# Mutating a minibinder against a phage tail assembly chaperone

The target was phage tail assembly chaperone protein E (or 41 or 14) from Bacillales.

Target sequence: MTFTPKKKEFKSTAGNEYTFQTVPNSKQAEIVDIGTGLQGKVLNSKMMPQILEHVVVVPNGLKMDDFETWEELEEVTTAAFTFLRTGQ

Starting binder: SKEKRIKVYMEPFNAYLQALKDMLKDIKKEPPKDPKAALLNAKLYFADAMNIVDMIVARGGEKEIKDTLKELEKTYKKVAKILEKLVANQ

Co-folded model of the target and the binder:
Amino acid sequence: MTFTPKKKEFKSTAGNEYTFQTVPNSKQAEIVDIGTGLQGKVLNSKMMPQILEHVVVVPNGLKMDDFETWEELEEVTTAAFTFLRTGQ
Amino acid sequence: SKEKRIKVYMEPFNAYLQALKDMLKDIKKEPPKDPKAALLNAKLYFADAMNIVDMIVARGGEKEIKDTLKELEKTYKKVAKILEKLVANQ
Repeated sequence: MTFTPKKKEFKSTAGNEYTFQTVPNSKQAEIVDIGTGLQGKVLNSKMMPQILEHVVVVPNGLKMDDFETWEELEEVTTAAFTFLRTGQ
Repeated sequence: SKEKRIKVYMEPFNAYLQALKDMLKDIKKEPPKDPKAALLNAKLYFADAMNIVDMIVARGGEKEIKDTLKELEKTYKKVAKILEKLVANQ
């Protein structure tokens, strides 16, 4: 069995462009374990860096504080997380 | 604007709805090998979709999401009912 990553190009409301990539199942599980707290509640301070590091591949190396607004950060990481989880 | 943001979050919501619809289609065609794992996955898709609903509602989008939220709930209930029955029969 061979993992073949899927990629998605995403353009935010502000017009900024990103490329997302899926990860192998084991990496997805690790991301969820790190970014999720009790009862499966997403912890943004842990989940968003994981999404930016492992799922948002262009631009590479983004940190939460690189985003000018919370709205842009939230939009991008929500779209990337959704792509990770659903392939869409 | 709030209206633009509501439209933006409709896309991820519809992705989770479609994931549940695809799951429903698949489990009707063939029972899953591991129905406990499938049920957990359905619960997680539903939870992820409901987080998006909260984001939309926070921006005043109740009217925009109303009909598709009903569809999400109906689809999830069908998936859960089938899978819970399979889990109970193991």

All structures and binding effects described here were predicted by computation, not measured in a laboratory.

1. The first variant carried P12L in helix 1 of the binder, where proline rested against the target's T78 and T82. Binding with P12L was predicted to improve greatly, and this variant became the incumbent, the design to beat. Leucine kept both contacts and reached target A79, while the binder's V8, A15 and Y16 made new interactions. The larger nonpolar side chain probably filled this patch better, and removing proline may also have steadied the helix.

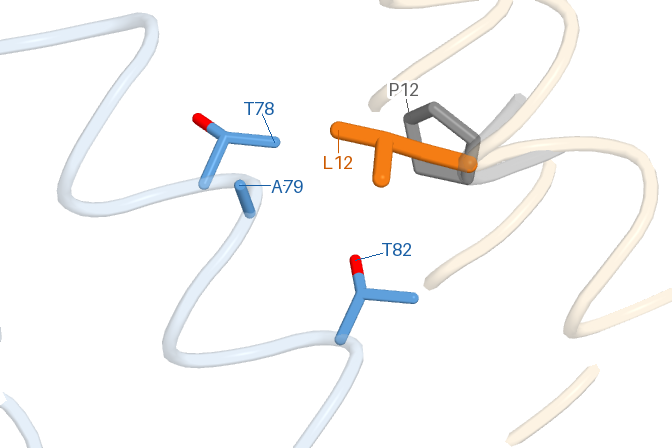
P12L beside target T78, A79 and T82, with the old side chain gray, the new one orange and target residues blue. Each close-up shows one of several predicted models, with close polar atoms joined by dashes; the text counts only contacts that most of the models share.

2. Y45L replaced a helix 2 tyrosine that lay against target R85 and hydrogen-bonded to its backbone. In the model, this mutation left binding to the target about as it was, and the incumbent stayed. Leucine only grazed target R85 and T86, while binder A19 met T86. The hydrogen bond appeared dispensable.

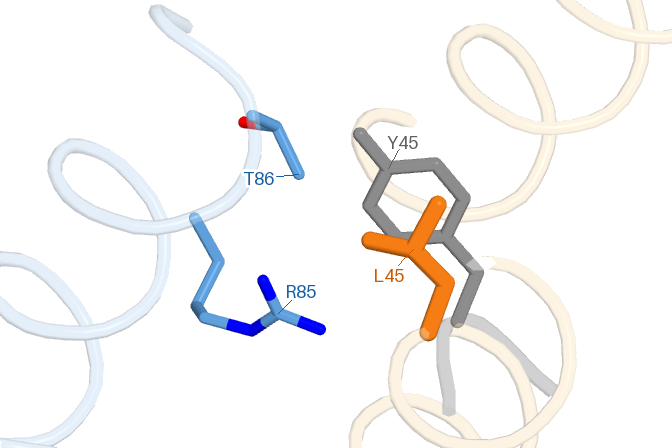
Y45L with the target's R85 and T86.

3. Y45M exchanged the same tyrosine, a partner of target R85, for flexible methionine. The resulting binder was a predicted hit comparable to the incumbent and was not kept. Methionine also just brushed target R85 and T86. Binder Y16 lost its hydrogen bond to target T82, but the backbone of binder A15 gained one to target Q88, perhaps in compensation.

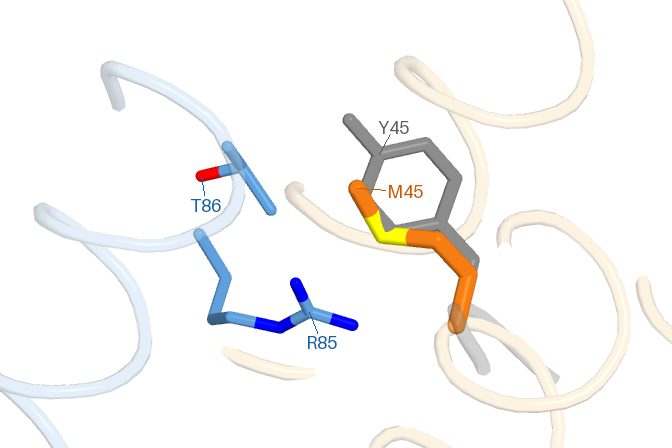
Y45M with the target's R85 and T86.

4. A15L enlarged a helix 1 alanine that touched target T86 and Q88. Binding with A15L was predicted to hold, so alanine remained. Leucine still met Q88 but traded T86 for target T82, suggesting that the extra bulk shifted contact without improving the fit.

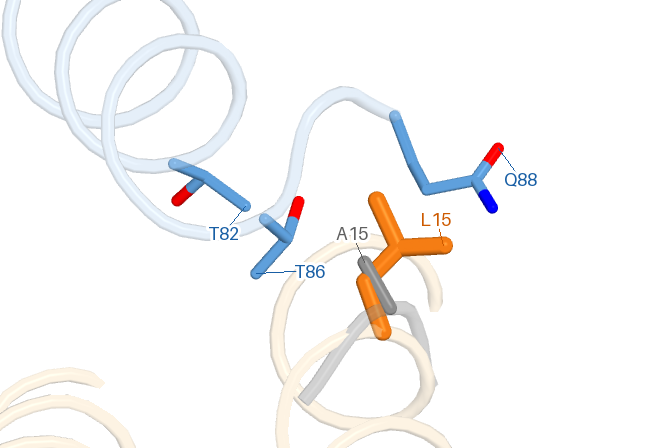
A15L near target T82, T86 and Q88.

5. R59N removed a helix 2 arginine that formed salt bridges with target E71 and E74. The mutation left computed binding essentially unchanged and was set aside. Asparagine had no lasting contact with the target, so the bridges apparently contributed little, as often happens when water competes for charged groups.

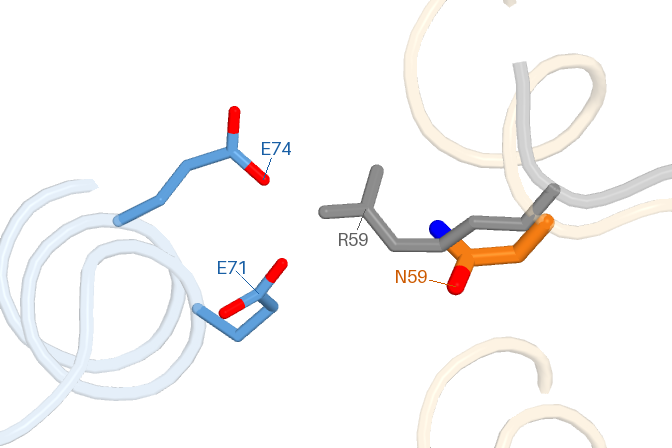
R59N with target E71 and E74.

6. M55D put aspartate in place of a helix 2 methionine lying against target E74 and T78. The binder with M55D was predicted to be a weaker hit than the incumbent and was dropped. The methionine's packing was gone, a negative charge now sat close to that of E74, and binder Y9 and Y16 each lost an interaction. Both repulsion and poorer packing could have contributed.

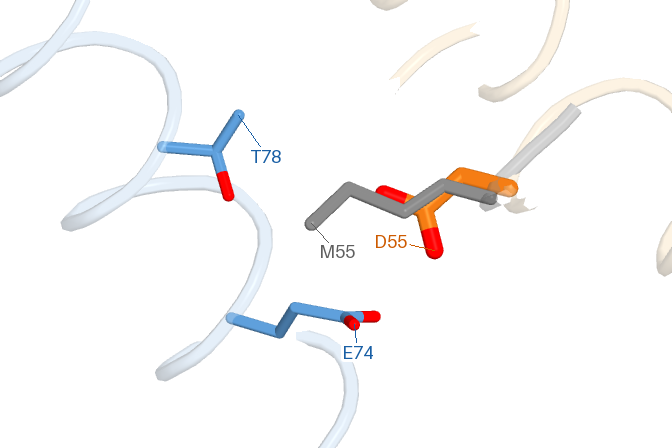
M55D beside target E74 and T78.

7. D48E lengthened a helix 2 aspartate that touched target F81 and formed a salt bridge with target R85. Predicted binding improved, and the variant, carrying P12L and D48E, became the incumbent. Glutamate preserved both interactions and also lay against R85. Binder A47 reached target G40, although binder Y16 lost its hydrogen bond to target T82. The extra methylene probably allowed closer packing without sacrificing the charge pair.

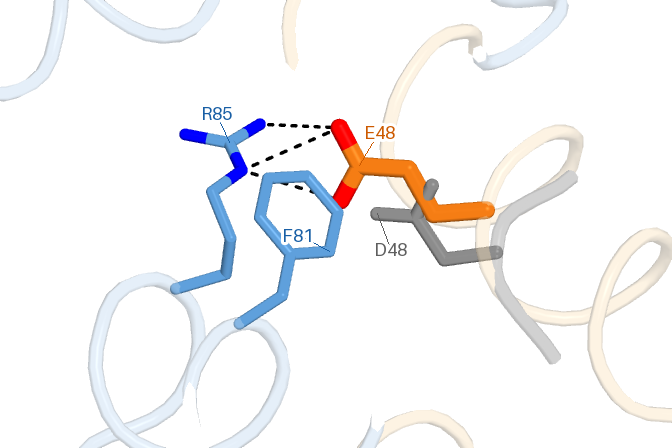
D48E with target F81 and R85.

8. Y45L was tried again, now alongside binder E48, removing the tyrosine that packed against target R85 and bonded to its backbone. As modelled, the mutation left binding much as it was, and tyrosine was retained. Leucine rested on R85, and binder N41 gained a hydrogen bond to that arginine. Together these may have made up for the missing tyrosine.

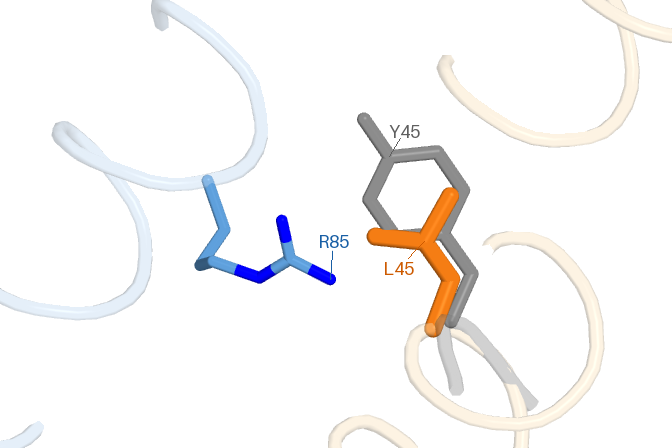
Y45L next to target R85.

9. E48G stripped away the binder side chain that touched target F81 and paired with target R85. This binder was a weaker predicted hit than the incumbent and was discarded. Glycine made no persistent contact, and binder Y16 lost touch with R85. New contacts to R85 from binder N41 and L44 apparently could not replace the glutamate, and glycine may also have loosened the helix.

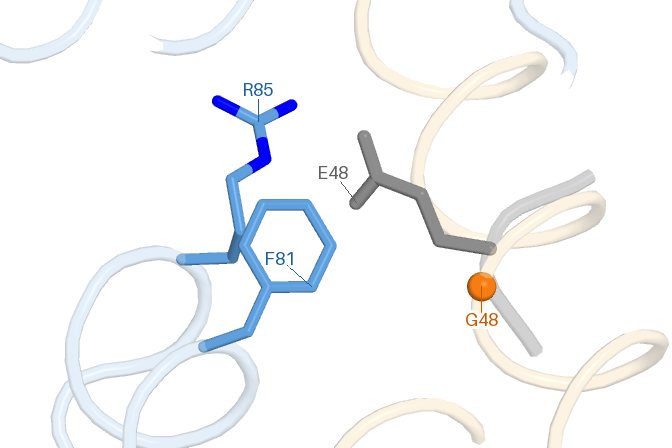
E48G with target F81 and R85.

10. L12T placed threonine where the binder's leucine spanned target T78, A79 and T82. Binding with L12T was predicted to worsen sharply, so leucine stayed. Threonine reached only T82, and the binder's Y9, A15 and Y16 each lost an interaction, despite some gains along the same helix. Being short, polar and branched near the backbone, threonine probably suited both the patch and the helix poorly. Like proline, it missed A79.

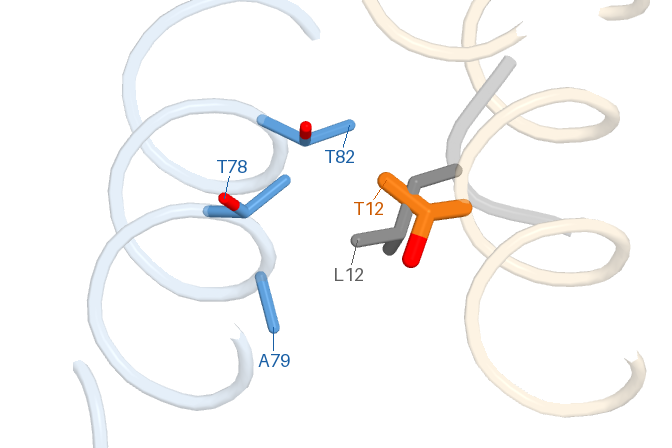
L12T beside target T78, A79 and T82.

11. E48S substituted a small polar residue for the binder glutamate that engaged target F81 and R85. In the calculation, the mutation weakened binding to the target, and it was not adopted. Serine scarcely reached F81 and made no salt bridge, while binder Y16 left R85 and regained its hydrogen bond to target T82. Taken with glycine, this suggested that the position needed reach, negative charge or both.

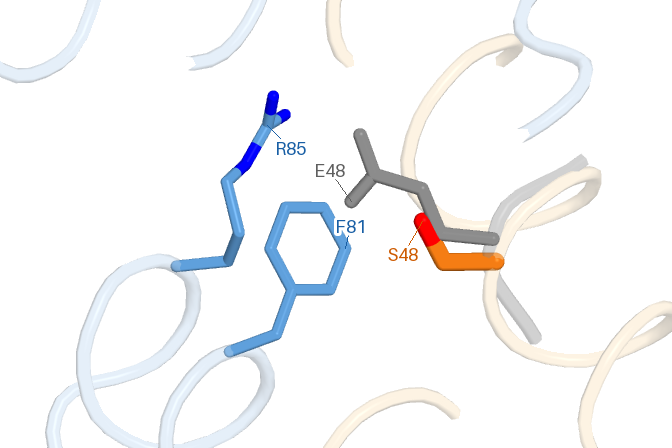
E48S with target F81 and R85.

12. Q18A shortened a helix 1 glutamine that had no consistent partner on the target. The binder with Q18A was predicted to be comparable to the incumbent, which remained in place. Alanine only skimmed target Q88, so this position probably lay too near the edge of the interface for the change to matter.

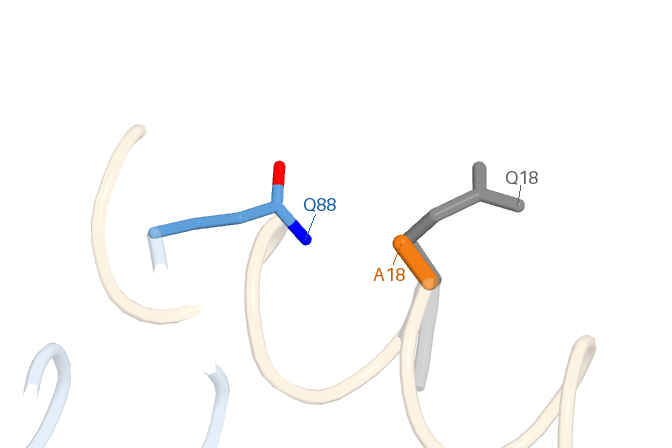
Q18A near target Q88.

13. M55Q replaced the binder methionine resting on target E74 and T78 with an uncharged polar residue of similar length. Computed binding worsened, and methionine was kept. Glutamine held on to E74 but lost T78, and binder Y9 lost its hydrogen bond to the backbone of target E75. Since both glutamine and aspartate fell short, the loss of nonpolar packing was a likelier common cause than charge repulsion.

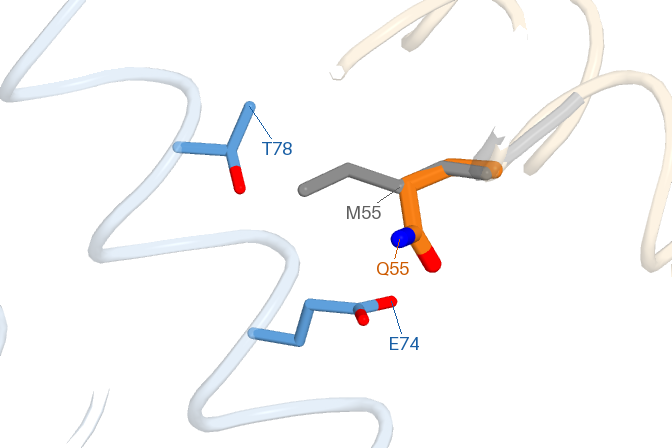
M55Q beside target E74 and T78.

14. I65A trimmed an isoleucine in the binder's helix 3 that made no sustained contact with the target. The mutation left predicted binding about where it was and was not carried forward. Alanine likewise stayed clear of the target. Binder K4 and A19 picked up contacts with target T13 and T86, respectively, without evident benefit.

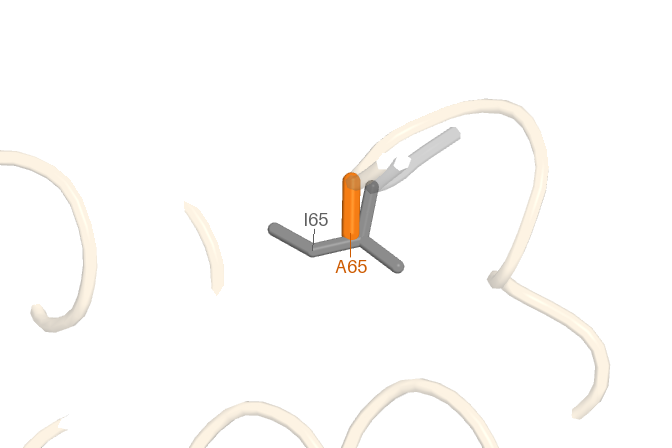
I65A, with no target residue close enough to be drawn.

15. S1D introduced an acidic side chain in the loop at the binder's N terminus, where serine lightly touched target T13. This variant was a predicted hit on a par with the incumbent and did not replace it. Aspartate touched T13 just as lightly, and its charge seemed to find no partner.

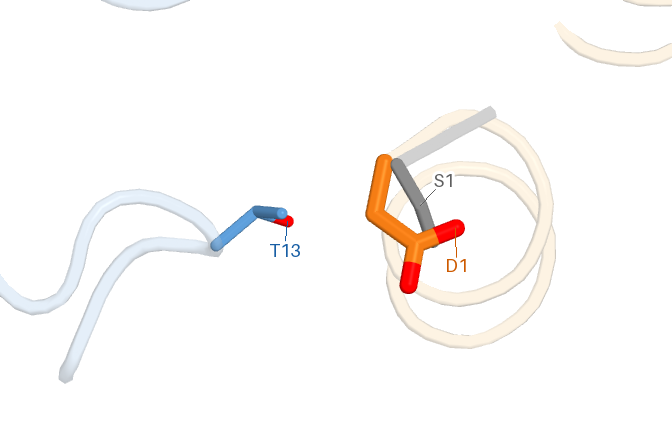
S1D near target T13.

16. Y45A left only a methyl side chain where the binder's tyrosine had lain against target R85 and bonded to its backbone. Binding with Y45A was predicted to worsen, and the incumbent stood. Alanine had no stable contact with the target. Because leucine and methionine had been tolerated, bulk seemed to matter more than the hydrogen bond. Their own contacts had sometimes been faint, however, so direct packing explained the difference only in part.

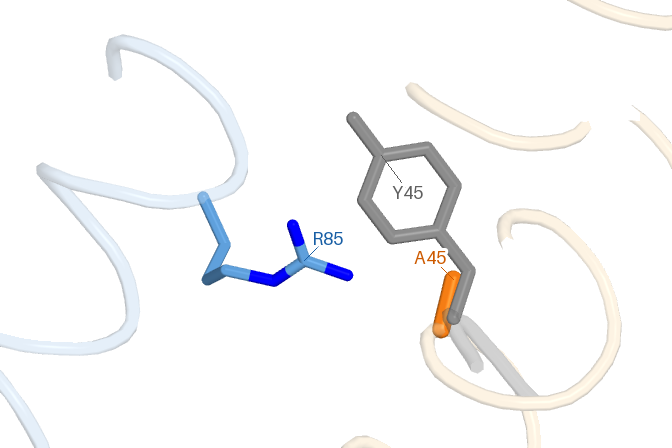
Y45A next to target R85.

17. I65V removed one carbon from the helix 3 isoleucine, which had no regular target partner. In the model, the mutation left binding essentially as it was, and isoleucine stayed. Valine did not engage the target either. As with alanine, the change probably lay too far from the interface to be felt.

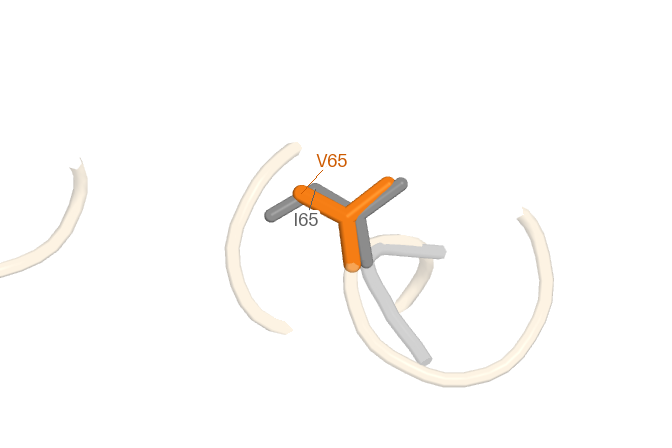
I65V, with no target residue near enough to show.

The best design overall carried P12L and D48E. It was predicted to bind far better than the starting binder, and its interface was modelled with confidence.

Final binder: SKEKRIKVYMELFNAYLQALKDMLKDIKKEPPKDPKAALLNAKLYFAEAMNIVDMIVARGGEKEIKDTLKELEKTYKKVAKILEKLVANQ

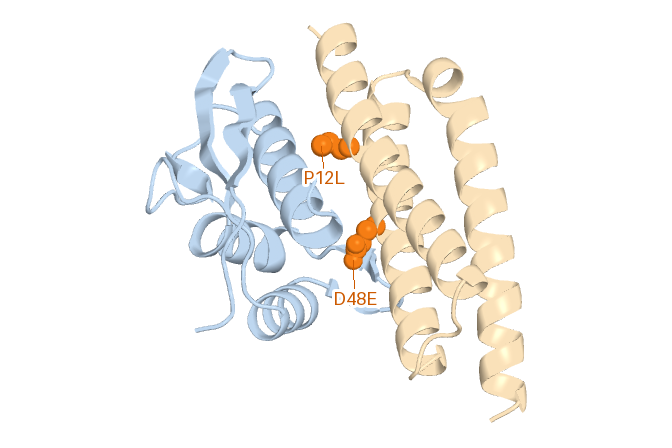
The final complex, with the target pale blue, the binder pale orange and the side chains from P12L and D48E as orange spheres.

Against this target, the predictions favored nonpolar packing along the helix bearing E74, T78, A79 and T82, together with an acidic partner for its R85. Binder position 12 had the largest effect and did best with leucine, which covered target T78, A79 and T82. Position 48 favored glutamate, long enough to lie against target F81 and R85 while forming the salt bridge. Position 55 favored methionine against target E74 and T78, and position 45 accepted a bulky tyrosine, leucine or methionine near target R85. The binder's R5, V8, Y9, Y16, A47 and I52 also contacted the target, but their preferences were not tested.

The predictions disfavored proline or threonine at binder position 12, glycine or serine at 48, aspartate or glutamine at 55, and alanine at 45. The mutations tried at 1, 15, 18, 59 and 65 made little difference to predicted binding, even when salt bridges were lost.